# A nanobody against a Flavobacteriales anti-sigma factor antagonist

The binder covers an exposed strand of this anti-sigma factor antagonist from Flavobacteriales, along with the helices on either side. The nanobody's CDR3 pairs with the strand, backbone to backbone, while CDR2 lies against the target's C-terminal helix.

Target sequence: MSIEYTKQIENDIAVIKLVGKIIENQDGDGLLDEVDECTANGTNNFILNLKRLDYINSSGLNTFISILTKSRNAGGDTILCGINEKVSKLFLITKLNTLFTIVDNEQDAQNIFSKKLNI

Starting nanobody: QVQLVESGGGSVQAGGSLRLSCAASGTTFSIKVYGWFRQAPGKEREGVAALLVEIGYTYYADSVKGRFTVSLDNAKNTVYLQMNSLKPEDTALYYCAAVVGGIYVGGKGGFYDYWGQGTQVTVSA

Residues are numbered sequentially along each chain, without an antibody numbering scheme. All structures and binding changes come from a computational model, not from measurement. Each candidate is built on, and compared with, the best design so far.

## 1. L52I

If the binder takes on L52I in CDR2, its engagement with the target will likely be enhanced. Both leucine and isoleucine rest against target I112, so the contacts do not explain the gain, though the branching may fit better. I52 is carried forward.

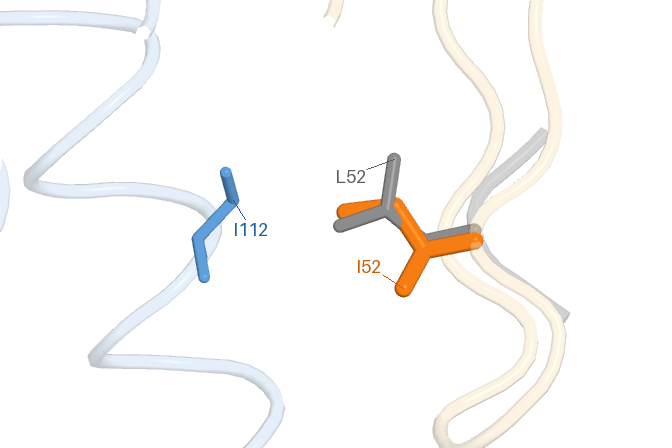
L52I beside target I112, with the old side chain gray, the new one orange and target residues blue. Dashes in these pictures mark polar contacts in a single prediction; some don't hold up in repeat predictions, and the text doesn't count them.

## 2. F111G

Next is F111G in CDR3, which is predicted to hurt binding greatly. The phenylalanine sits among target S88, F91, L92, N97 and I102, and with glycine the model finds no reliable binding position. The ring probably anchors the loop in this largely hydrophobic pocket. F111 stays.

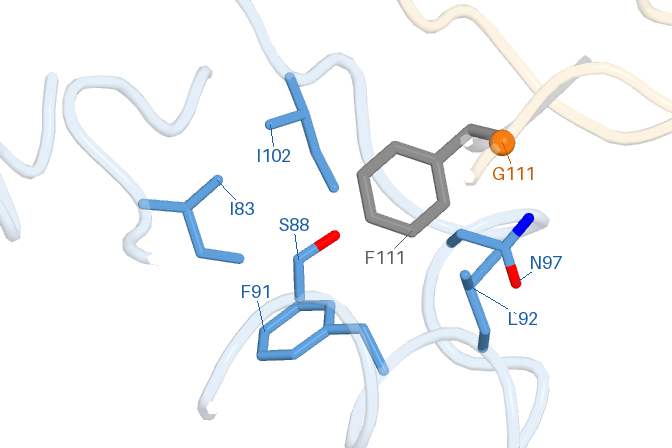
F111G with target I83, S88, F91, L92, N97 and I102.

## 3. V105M

Following V105M in CDR3, the modelled complex is far less stable. Methionine keeps valine's backbone hydrogen bond to target I102 but loses its contact with V103. Binder Y57 gains a hydrogen bond to target N111, while binder G102 and I103 lose backbone bonds to target T98 and F100. Compact, β-branched valine probably suits the strand pairing better, and it stays.

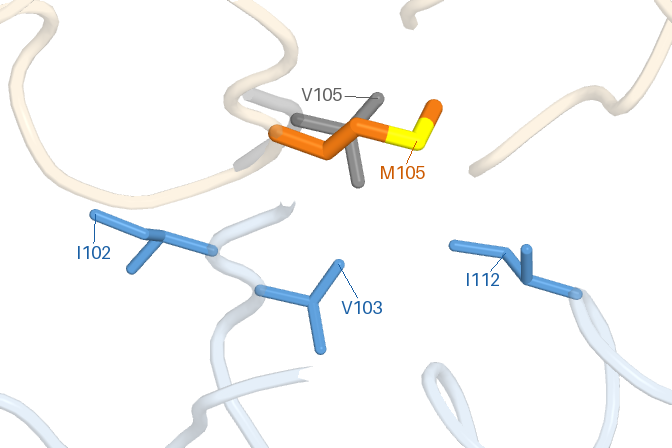
V105M with target I102, V103 and I112.

## 4. Y57R, G106R, G110T

Bottom line on Y57R, G106R and G110T together: much poorer predicted binding. Binder Y57 lies against target N111 and I112, while the glycines only graze target D104 and L92, respectively. The candidate cannot be placed with confidence, and no single substitution can be blamed. None is kept.

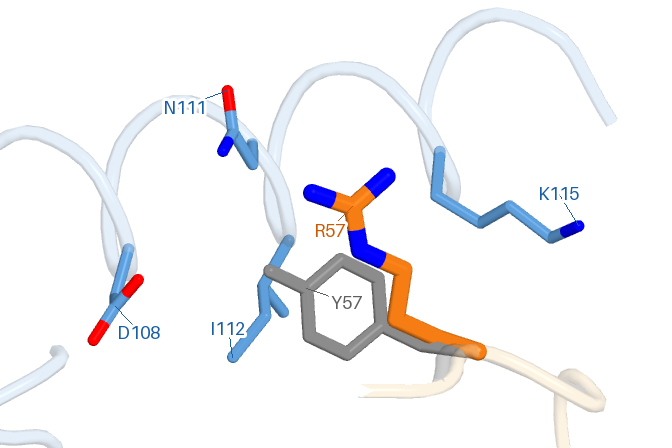
Y57R, laid onto the earlier design's pose, with target D108, N111, I112 and K115.

## 5. G101F, G102P, I103T

If CDR3 takes on G101F, G102P and I103T, binding will likely be severely impaired. Binder G101 skims target N97 and T98, G102 bonds to the T98 backbone, and I103 pairs with F100 and I102 while touching T101. No dependable complex emerges after the change. Proline lacks a backbone NH and might disturb the pairing, but its effect is not isolated. The set is dropped.

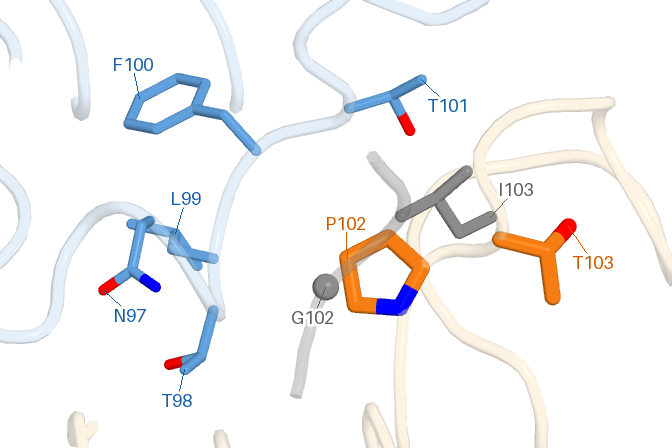
I103T and G102P with target N97, T98, L99, F100 and T101.

## 6. F111Y

Consider F111Y, which is predicted to hurt binding. Tyrosine keeps most of phenylalanine's contacts and hydrogen-bonds to target S88, but no longer touches F91. Binder Y57 also gains contact with target K115. The new bonding may not repay the cost of fitting a hydroxyl into a mostly nonpolar pocket. F111 stays.

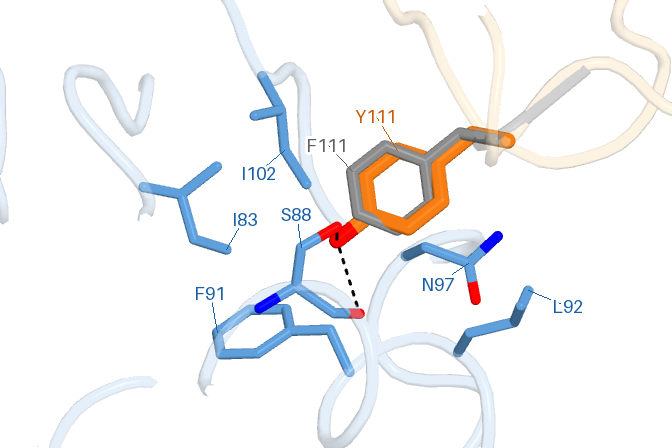
F111Y with target I83, S88, F91, L92, N97 and I102.

## 7. G102Y, G106S

Following G102Y and G106S, the complex is expected to be much less stable. Binder G102 bonds to the backbone of target T98 and G106 brushes D104, but the candidate has no convincing position on the target. The loop may need glycine's small size or flexibility at either site. Both glycines remain.

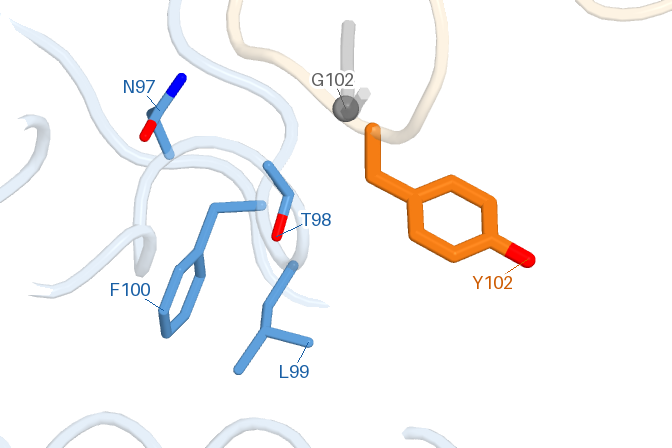
G102Y, laid onto the earlier design's pose, with target N97, T98, L99 and F100.

## 8. K108R

Bottom line on K108R in CDR3: greatly improved predicted binding. Lysine has no lasting target contact, whereas arginine forms a salt bridge with target E85 and a hydrogen bond to the I83 backbone. Its broad guanidinium group seems suited to reaching both. Binder Y104 also gains a hydrogen bond to target D104, although the binder's G102 lets go of target T98 and its F111 of target F91. R108 is carried forward.

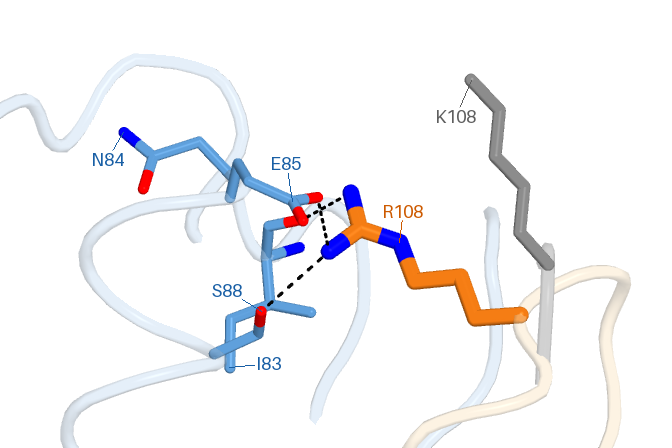
K108R with target I83, N84, E85 and S88.

## 9. G101S

If the binder takes on G101S, its engagement will likely be greatly impaired. Serine presses against target T98, which glycine only skims, and binder Y59 gains contact with target D108. However, binder Y104 and R108 lose their hydrogen bonds to target D104 and I83, which suggests a shift further along the loop. G101 stays.

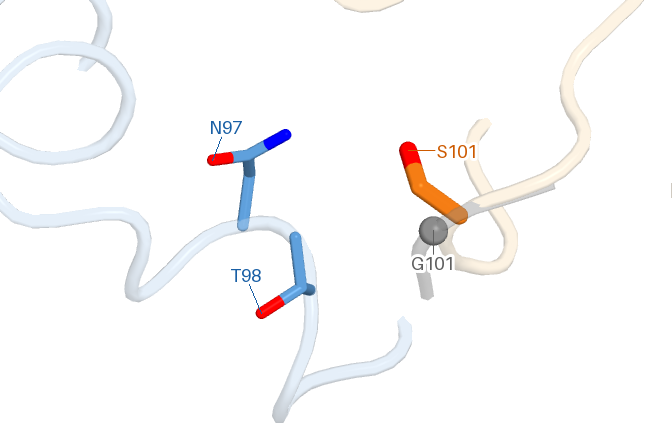
G101S with target N97 and T98.

## 10. Y104F

Now take Y104F, which is predicted to weaken binding. The ring still meets target I102, but without the hydroxyl the hydrogen bond to target D104 disappears, a plausible cause. Elsewhere, binder G102 regains its bond to target T98, and binder Y57 loses one to target D108. Y104 stays.

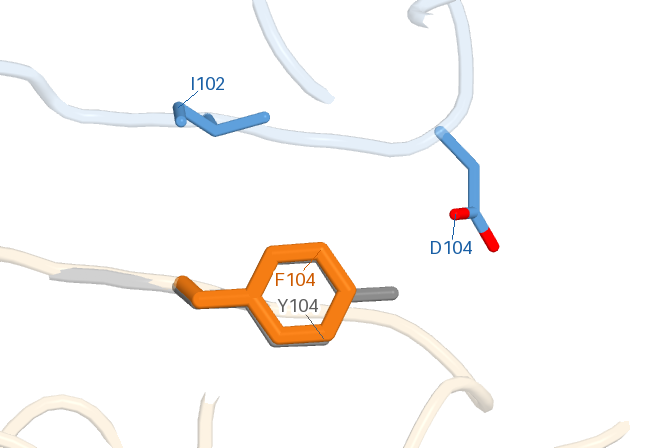
Y104F with target I102 and D104.

## 11. G107S, G110E

Following G107S and G110E, the modelled complex is more stable. Binder S107 keeps glycine's backbone bond to target D104 and adds one through its hydroxyl. E110 hydrogen-bonds to target S88 and lies along L92, which glycine hardly reaches. Binder Y104 gains contact with target V103, while Y57 loses its bond to target D108. Either substitution could account for the gain, and both are carried forward.

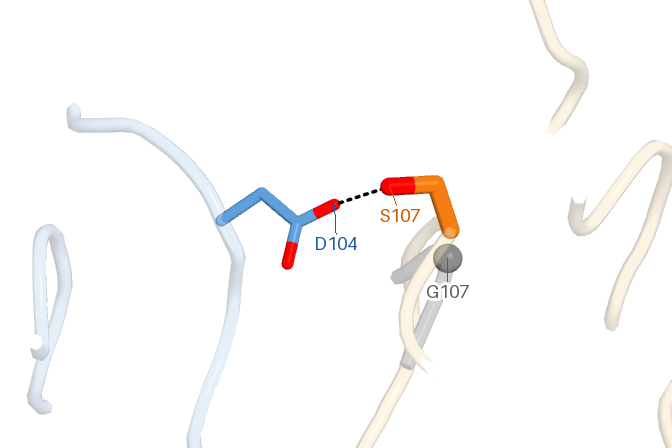
G107S with target D104.

## 12. K32N, I52L, F111W

Bottom line on K32N, I52L and F111W: improved predicted binding. Binder position 32, in CDR1, makes no steady contact before or after, and the restored L52 gives up contact with target I112. Tryptophan retains phenylalanine's contacts with target L92, N97 and I102 and also reaches I83, S88 and F91. Fuller occupation of the pocket is a plausible explanation, but it is not tested alone. All three are carried forward.

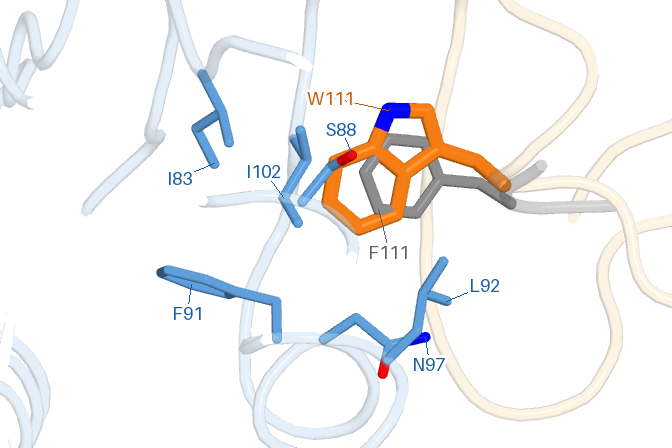
F111W with target I83, S88, F91, L92, N97 and I102.

## 13. G101R

If the binder takes on G101R, its engagement will likely be preserved. Arginine leans on target T98 more than glycine does, without a clear benefit. Serine fares much worse here in an earlier design, so size alone is unlikely to govern this position, and the contacts leave the difference unresolved. G101 stays.

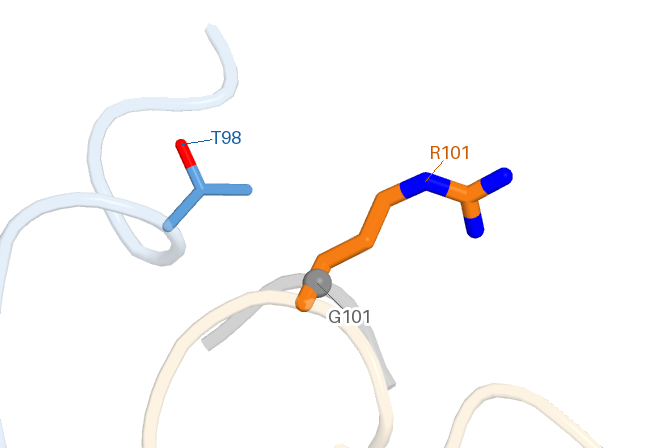
G101R with target T98.

## 14. I55F, G106R, W111I

Turn to I55F, G106R and W111I, which together are predicted to hurt binding badly. Binder I55 nestles against target K115, K116 and I119, G106 lies near D104, and W111 fills the pocket. Afterward, the model cannot settle on a bound arrangement. Losing the aromatic anchor would echo F111G, but the other substitutions may contribute. None is kept.

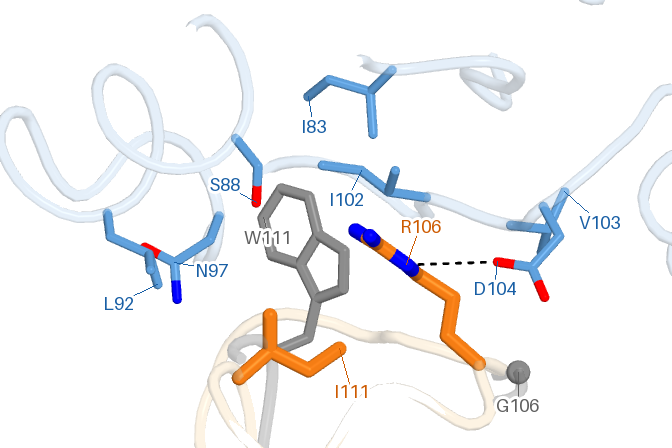
W111I and G106R with target I83, S88, L92, N97, I102, V103 and D104.

## 15. Y104M

Following Y104M, the complex is predicted to be less stable. Methionine keeps contact with target I102 but trades V103 and the D104 hydrogen bond for L92 and N97. Binder W111 rearranges, gaining target V103 and a hydrogen bond to S88 but losing its close fit against S88 and F91. Methionine may be intruding on the tryptophan's pocket. Y104 stays.

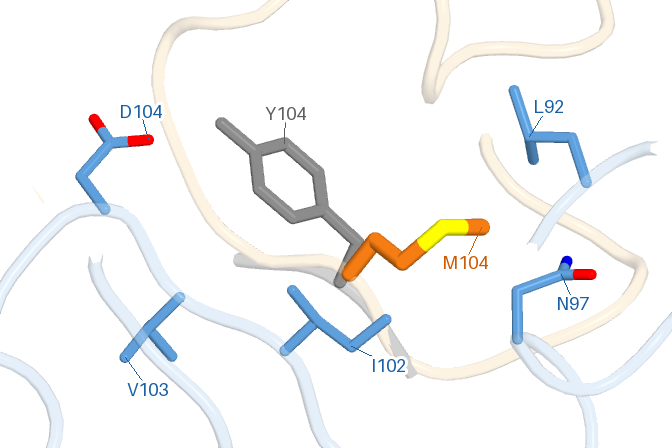
Y104M with target L92, N97, I102, V103 and D104.

## 16. Y104T

Bottom line on Y104T: much poorer predicted binding. Threonine touches only target I102, losing V103 and D104, and binder Y57 slips off target K115. Its hydroxyl is probably too close to the backbone to replace tyrosine's. Y104 stays.

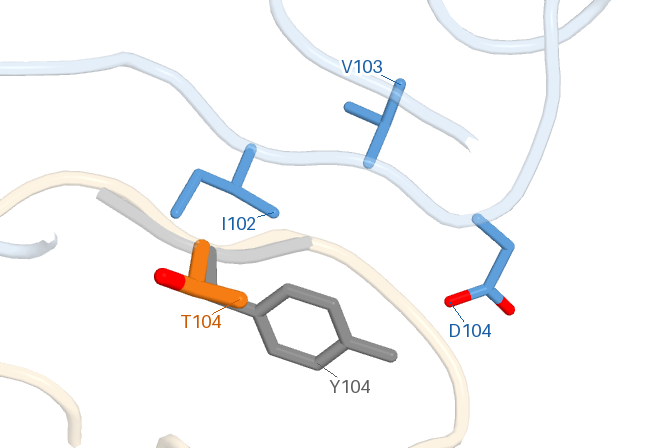
Y104T with target I102, V103 and D104.

## The best design

Candidate 12 is the best overall, with a confidently modelled interface and far better predicted binding than the start. It carries K32N, G107S, K108R, G110E and F111W, with position 52 back to leucine.

Final sequence: QVQLVESGGGSVQAGGSLRLSCAASGTTFSINVYGWFRQAPGKEREGVAALLVEIGYTYYADSVKGRFTVSLDNAKNTVYLQMNSLKPEDTALYYCAAVVGGIYVGSRGEWYDYWGQGTQVTVSA

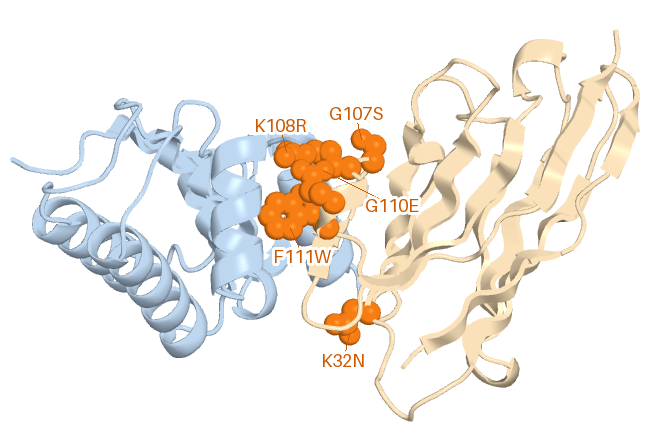
The final complex, with the target pale blue, the binder pale orange and side chains that differ from the start as orange spheres.

## What this target wants

The predictions favor a CDR3 that pairs with the target's strand at I102 through binder I103 and a compact V105. They also favor a large, mostly nonpolar aromatic at binder 111, filling the pocket around target F91, L92 and I102.

Around that core, the preferred polar residues are arginine at binder 108, reaching toward target I83 and E85, and tyrosine at binder 104, bonding to target D104. Binder S107 and E110, supported only as a pair, add bonds to target D104 and S88. In CDR2, I55 and Y57 cover the C-terminal helix, though neither is varied alone.

The predictions argue against glycine or tyrosine at binder 111, methionine at 105, serine at 101, and phenylalanine, methionine or threonine at 104. Binder G102 and G106 are safest left alone: every candidate that changes them fares far worse in the model, although always alongside other substitutions.